Reshaping a minibinder against a histidine phosphatase family protein

The surface this binder covers is made mostly of loops, with a few helical residues and a strand arginine among them. It offers aromatic and aliphatic side chains to pack against, bordered by polar groups and exposed backbone. The target is a histidine phosphatase family protein from a Patescibacteria bacterium, and the sequence used may be one domain of it.

Target sequence: MSEITANTAHRFLIFRHGLATRNPNGYGEQILSAPLLDEGIPAIEKLGLFLAKSAGDFQYCSEILRCRQTAEIVTKITDKQFVFDARLNEYHQEPFPQFVERVDSFLVEAIEKADRFKQTRDATEEPVTIWICTHGAVIAALKHLLLEGSFSQENELDYTQPGELLEIWKKSLQLHIFN

Starting binder, 66 residues: MARRDLSREEFERRAERYLERRGVPAAERPARVLEASFRFTVARGNGSSLDRFGPVAKLLFPDLDR

The predicted pose of the binder on its target:
Amino acid sequence: MSEITANTAHRFLIFRHGLATRNPNGYGEQILSAPLLDEGIPAIEKLGLFLAKSAGDFQYCSEILRCRQTAEIVTKITDKQFVFDARLNEYHQEPFPQFVERVDSFLVEAIEKADRFKQTRDATEEPVTIWICTHGAVIAALKHLLLEGSFSQENELDYTQPGELLEIWKKSLQLHIFN
Amino acid sequence: MARRDLSREEFERRAERYLERRGVPAAERPARVLEASFRFTVARGNGSSLDRFGPVAKLLFPDLDR
Repeated sequence: MSEITANTAHRFLIFRHGLATRNPNGYGEQILSAPLLDEGIPAIEKLGLFLAKSAGDFQYCSEILRCRQTAEIVTKITDKQFVFDARLNEYHQEPFPQFVERVDSFLVEAIEKADRFKQTRDATEEPVTIWICTHGAVIAALKHLLLEGSFSQENELDYTQPGELLEIWKKSLQLHIFN
Repeated sequence: MARRDLSREEFERRAERYLERRGVPAAERPARVLEASFRFTVARGNGSSLDRFGPVAKLLFPDLDR
């Protein structure tokens, strides 16, 4: 748990990969390998157009295929390259403390890099803007860490849906939907 | 005919009773329920249909499936 994550002034644009399953049993054994569905691509294209009109100083993405495919679409539209990081991978078969530790570790490092960038760039009133392409449980963890400084196993998980984007800035939260 | 998933709270209440019936010691139940209920909510958010306790309990407490 880090007070740094709760006190940052940076702007976060956090989005969930595009639709990757219609199966009522979820991903099942394909949780690491399920690709984007074609029907999920139009929402990601609209999300990419939104991001193209937005600032974007840093771009991070989960290593899991559906996130890589989502990032590829966004890269084609925005000409911005993502850094892939396993700490952004979806919760799967791991102890809860280890999950929170890896997400917090990622966020602390991302904030530190943004802080250094802000100190070295030309003076501006614009925030440093960070894009994160990831998954439902990770978005919930990032939200609680950024707004509350902690994420607990008891927290209610209010999931951003596939292809949606959660904007967090100055303790304000805005959901963007592109379908 | 609309179907809905169990709420996290409903799952937790039924999980507590399930663990009791399976002989899990009272001191161990809260931690096990909490871990299972977190996995429940993640699975639900990832698209799993979780409308019946029995099948869900078999997935989340496989060591107790008899």

All structures here are computed, and every verdict on whether binding rises, falls or holds comes from calculation rather than measurement.

At the start, the binder's second helix supplies most of the interface, lying against target residues that include Y91, F96, A137, F151 and L157. The loop after it meets target P24 and N25, and binder R8 reaches over from the first helix. Each round modifies the best design so far. Replacements always refer to the binder, and the partners they touch belong to the target.

Round 1 makes R8Y and S49L. R8 hydrogen-bonds to the backbone of target Q153 and N155, while S49 rests on P24 and shares a backbone hydrogen bond with it. Predicted affinity decreases sharply, and the variant has no reliable placement on the target. Tyrosine cannot reproduce arginine's hydrogen bonding and leucine may crowd the loop, but either could be responsible.

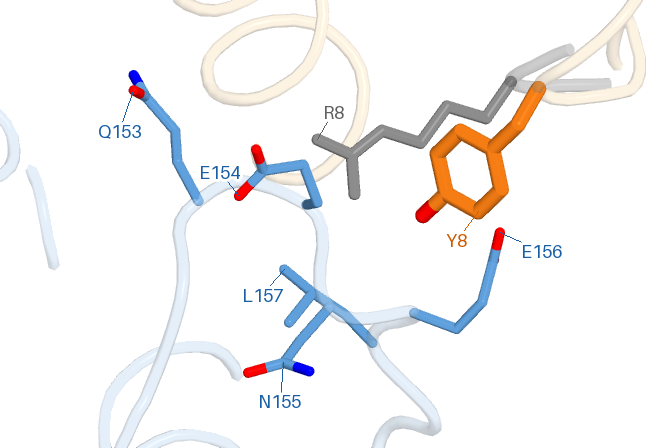
R8Y overlaid on the earlier pose near target Q153 to L157, with the old side chain gray, the new one orange and target residues blue. Only one of the repeated predictions is pictured each time, with dashes for its possible hydrogen bonds; the description keeps to bonds found in a majority of the models.

Round 2 combines R8Y with F38K and R39A. Binder F38 sits among target Y91, F96, F151, Q153 and L157, and R39 lies against Y91. The combination is predicted to be very damaging, leaving the binding mode uncertain. Lysine would bring a charge into largely hydrophobic surroundings, while alanine removes most of the side chain that meets Y91.

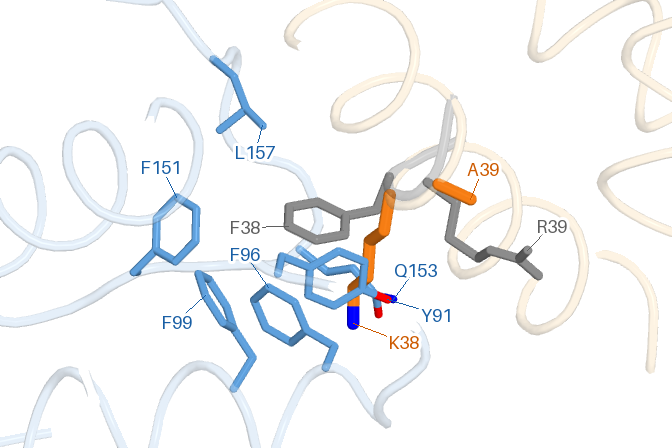
F38K and R39A overlaid on the earlier pose, with target Y91, F96 and F151.

Round 3 tries F38Y, T41I and G45W, all in the second helix. Besides the aromatic contacts of F38, this involves T41, which touches target L157, and G45, whose backbone hydrogen-bonds to R16. Computed binding goes down steeply, and no dependable complex emerges. There may be too little room for the added bulk, particularly an indole where there was no side chain.

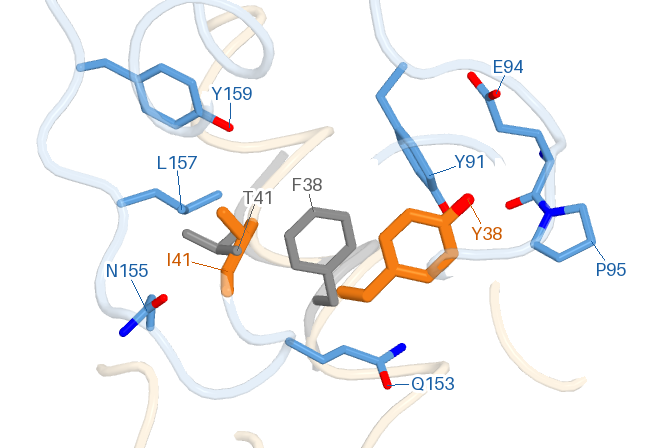
F38Y and T41I overlaid on the earlier pose, with target Y91, L157 and Y159.

Round 4 introduces R8E, V42A and N46R. R8 bonds to target backbone, V42 contacts Y91 and A137, and N46 leans on Y27 while hydrogen-bonding to E90. This variant is predicted to bind far more weakly, with its position unresolved. Glutamate cannot donate R8's hydrogen bonds, alanine fills less space than valine, and arginine may be too long for the site of N46 despite the acid nearby.

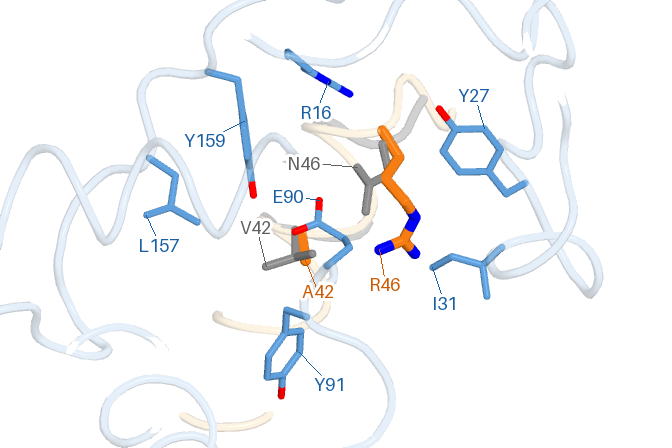
N46R and V42A overlaid on the earlier pose, with target Y27, E90 and Y91.

Round 5 pairs R39I with S48H. R39 packs against target Y91, and S48 hydrogen-bonds to the backbone of N25. The pair is predicted to impair binding. H48 keeps the backbone bond and adds packing with N25, but I39 only grazes Y91. A short, branched side chain plausibly covers the ring less well than arginine, although the histidine may also carry a cost.

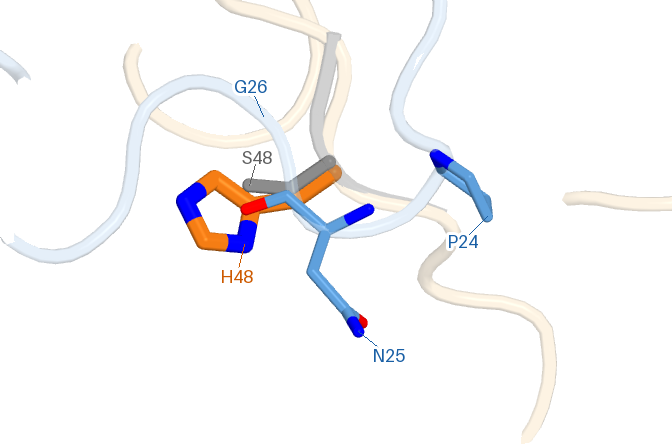
S48H beside target P24, N25 and G26.

Round 6 brings E35D, F38H and G45T. E35 only brushes target Q153, whereas F38 fills the aromatic patch and G45 bonds to R16. Predicted affinity decreases greatly, and the contacts can no longer be assigned with confidence. Histidine is smaller and more polar than phenylalanine, so it may suit the patch poorly, and threonine adds a branch close to the target.

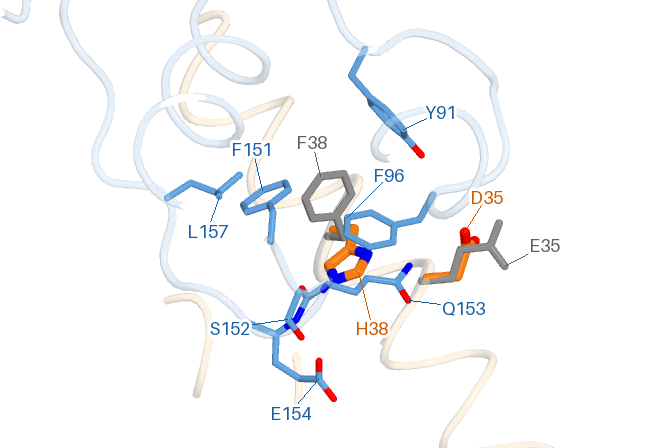
F38H and E35D overlaid on the earlier pose, with target Y91, F96 and Q153.

Round 7 tests F38Y, T41V and G45P, at the positions facing the target's aromatic patch, L157 and R16 respectively. The set is predicted to be severely damaging and yields no trustworthy pose. Proline tends to disrupt helices, which could explain this, so little can be concluded about the milder tyrosine and valine replacements.

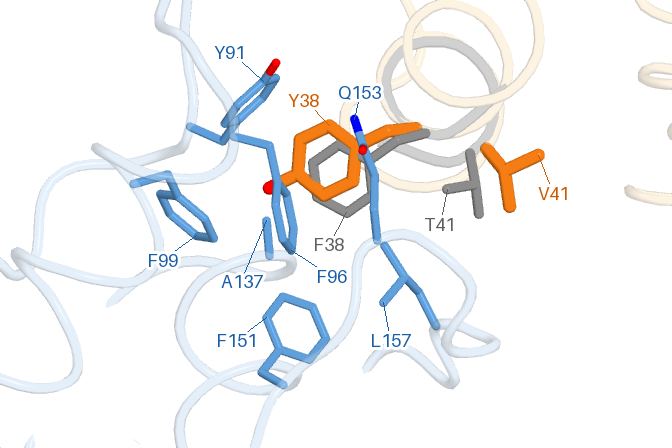
F38Y and T41V overlaid on the earlier pose, with target F96, F151 and L157.

Round 8 makes E35N, F38L and V42E. E35 is marginal to the interface, while F38 and V42 both press on target Y91, with V42 also meeting A137. Computed binding goes down by a wide margin, and the arrangement of the complex is unclear. Leucine lacks the broad face of a ring, and glutamate would probably be costly to bury where valine sits.

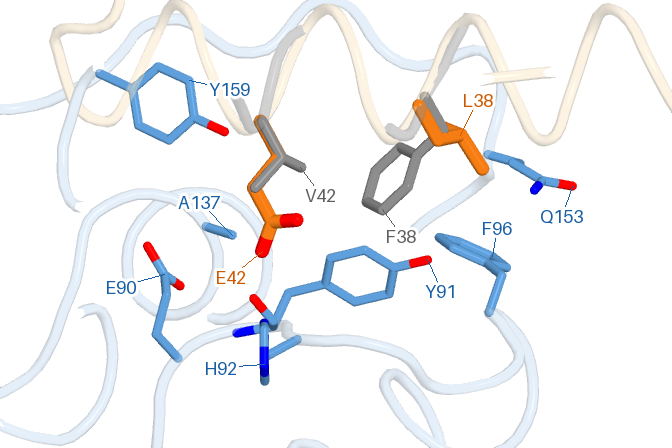
V42E and F38L overlaid on the earlier pose, with target E90, Y91 and A137.

Round 9 combines L34I, G45W and S48D. L34 lies against target Q153 and E154, G45 bonds to R16, and S48 to the backbone of N25. The variant is predicted to bind much more weakly, without a convincing placement. Tryptophan at position 45 is again a suspect, though aspartate may also serve poorly as a partner for the target backbone.

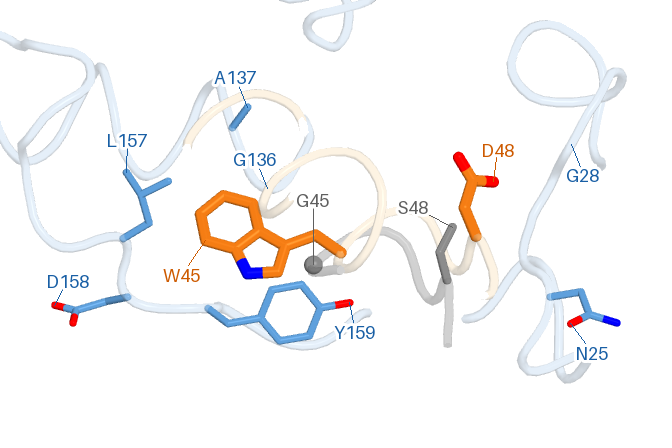
G45W and S48D with target N25, A137 and Y159.

Round 10 introduces T41R and L60F. T41 touches target L157, and L60, in the third helix, has no lasting contact with the target. Predicted affinity increases, and both replacements are carried forward. R41 still packs on L157 and also hydrogen-bonds to the backbone of Q153 and N155. Binder R8 gives up those same partners, bonding instead to the backbone of E154 and forming a salt bridge with E156. Arginine likely suits position 41 because its aliphatic stem can cover the leucine while its tip reaches backbone carbonyls. F60 stays clear of the target, but an effect through the binder's fold cannot be excluded.

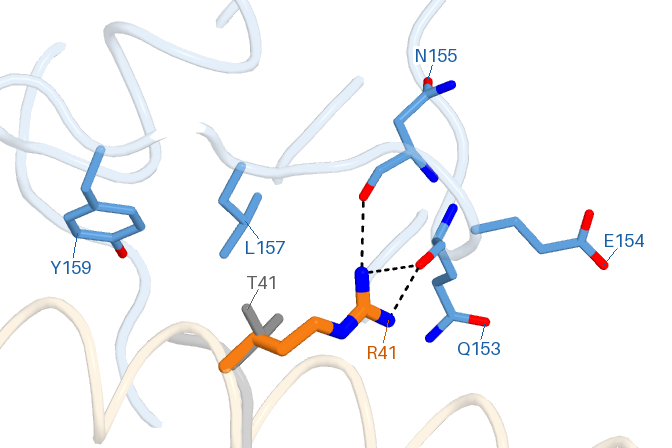
T41R with target Q153, N155 and L157.

Round 11 adds L34R and F38M to this design. L34 contacts target Q153 and E154, and F38 contacts Y91, F96, F151 and Q153. The pair is predicted to impair binding heavily. R34 retains its neighbors and forms a salt bridge with E154, as does binder R8, and binder E35 gains a hydrogen bond to Q153. M38 touches F96, Q153 and L157 but loses Y91 and F151. The new polar contacts apparently cannot make up for the lost aromatic packing.

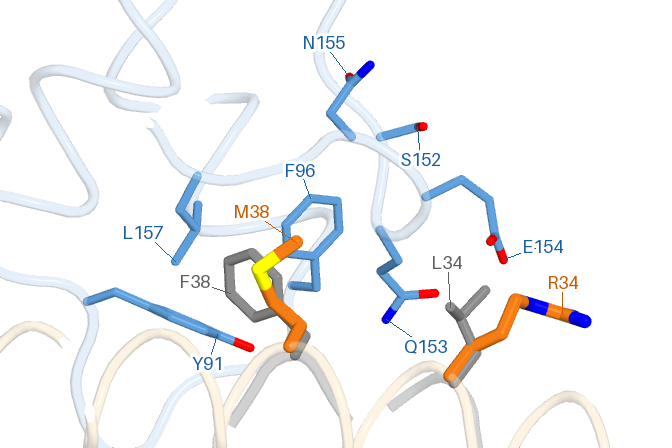
F38M and L34R with target Y91, F96, Q153 and E154.

Round 12 makes R22K, L34A and D51T. Of the old residues, only L34 steadily touches the target, at Q153 and E154. The set is predicted to be advantageous and becomes the best design so far. A34 makes only faint contact with those partners, and K22 and T51 stay off the interface. Elsewhere, binder F38 now reaches target F99, and N46 packs against and hydrogen-bonds to Y159. A smaller residue at 34 may let the helix settle more closely, but no variant separates it from the other two replacements.

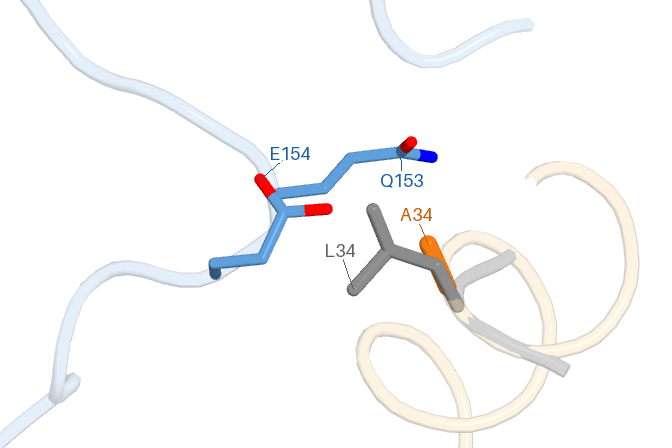
L34A beside target Q153 and E154.

Round 13 tries E35L and R39L. E35 skims target Q153, and R39 lies against Y91. Computed binding goes down drastically, with no reliable pose. The modest contacts of these residues do not readily explain so large an effect, though leucine, like isoleucine earlier, may be a poor substitute for arginine against the tyrosine ring.

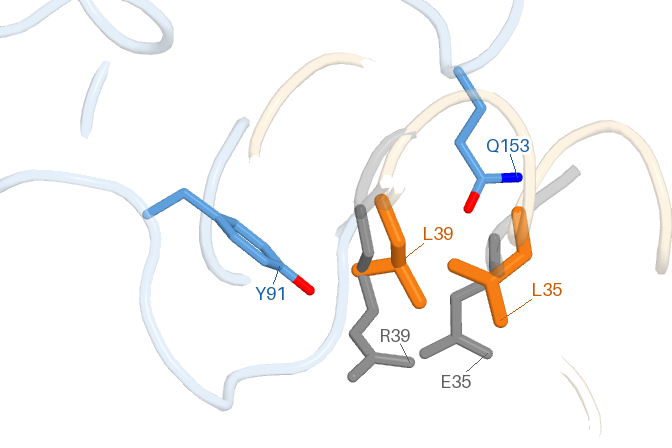
R39L and E35L with target Y91 and Q153.

Round 14 combines F38L, R39M and S49M. F38 occupies the aromatic patch, now including target F99, while R39 meets Y91 and S49 meets P24. This variant is predicted to bind far more weakly, and its placement is doubtful. All the new side chains are hydrophobic, which suggests that hydrophobicity alone cannot replace the shapes of the originals.

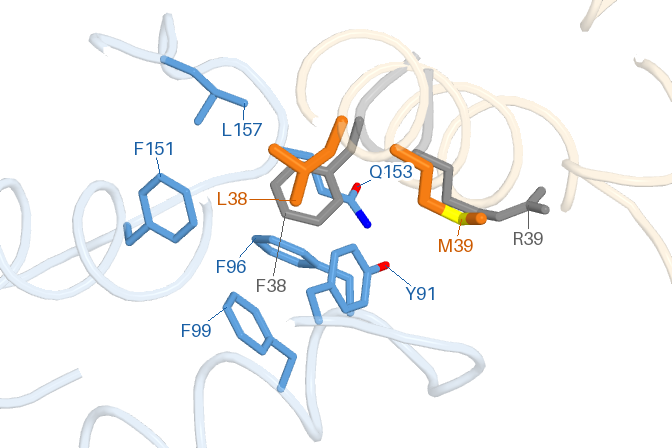
F38L and R39M with target Y91, F96, F99 and F151.

Round 15 brings R8T, F38Q and R39F. R8 holds the backbone of target E154 and the charge of E156, and F38 and R39 share Y91. Predicted affinity decreases sharply, and no well-defined complex results. Threonine can form no salt bridge and glutamine puts an amide among aromatic rings. A phenylalanine at 39 evidently does not offset these changes.

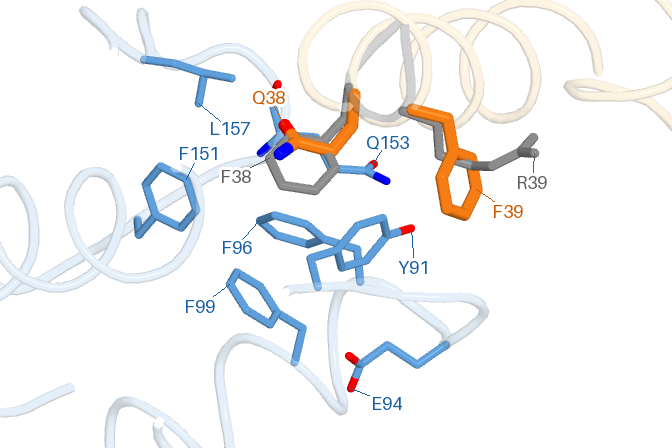
F38Q and R39F overlaid on the earlier pose, with target Y91, F96 and F151.

Round 16 pairs V42Y with S48K. V42 fits against target Y91 and A137, and S48 bonds to the backbone of N25. The replacements are predicted to be highly damaging, leaving the interface undetermined. Together with the alanine and glutamate variants, this suggests that position 42 needs a nonpolar group of about valine's size, although lysine may contribute to the loss.

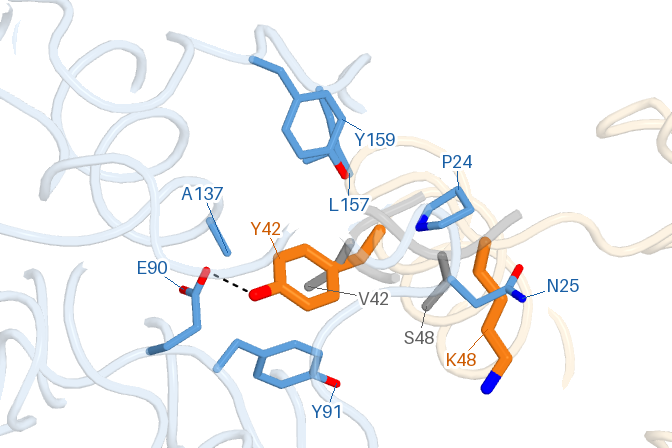
V42Y and S48K with target N25, Y91 and A137.

Round 17 makes F38Y and G45A, adding a hydroxyl to the ring in the aromatic patch and a methyl to the residue that bonds to target R16. Computed binding goes down steeply, and the pose becomes unreliable. Such small additions point to a tight fit at one or both sites. F38Y has always accompanied a replacement of G45, so its own effect remains unknown.

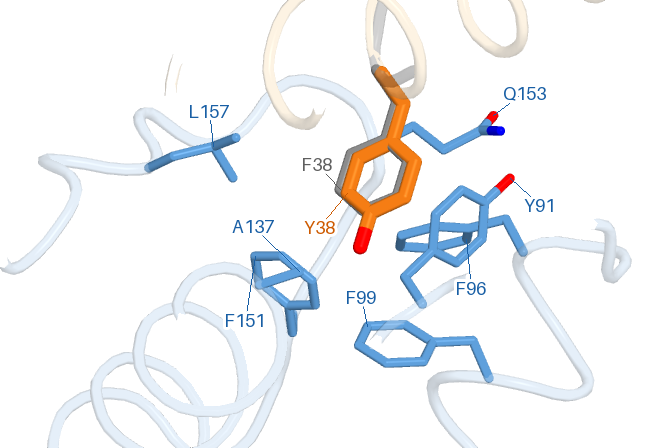
F38Y overlaid on the earlier pose, with target Y91, F96, F99 and F151.

The best design overall is that of round 12, carrying R22K, L34A, T41R, D51T and L60F. It is predicted to bind far more tightly than the starting binder, and its interface is modelled with confidence.

Final binder: MARRDLSREEFERRAERYLERKGVPAAERPARVAEASFRFRVARGNGSSLTRFGPVAKLFFPDLDR

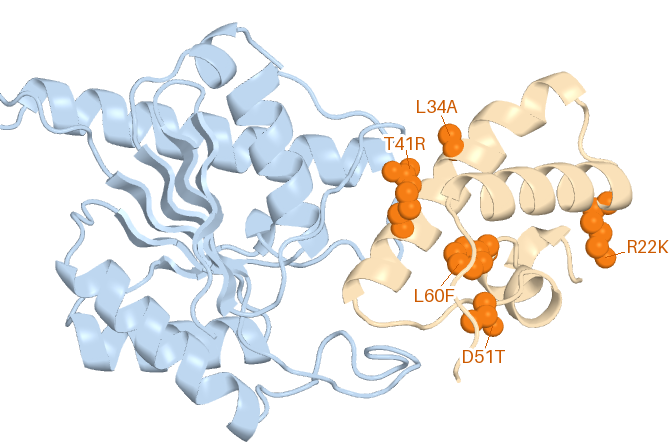
The whole final complex, with the target pale blue, the binder pale orange and side chains that differ from the start as orange spheres.

For this target, the predictions favor a close-fitting second helix, with phenylalanine at binder position 38 against target Y91, F96, F99, F151, Q153 and L157. They favor valine at 42 against Y91 and A137, arginine at 39 along Y91, and glycine at 45, whose backbone meets R16. Around this core, they favor long, positive hydrogen-bond donors at binder positions 8 and 41 for the target's Q153 to E156 loop. Small polar residues complete the interface, with binder N46 at target Y27 and Y159, and serines 48 and 49 at N25 and P24. Alanine suffices at binder position 34.

The predictions argue against any side chain at 45, substitutes for the phenyl ring at 38, a charge or a change of size at 42, hydrophobic replacements at 39, and loss of the arginine at 8. Extra polar contacts at the rim appear not to repay lost aromatic packing. Because every round changes several residues together, each of these preferences is an inference from combinations.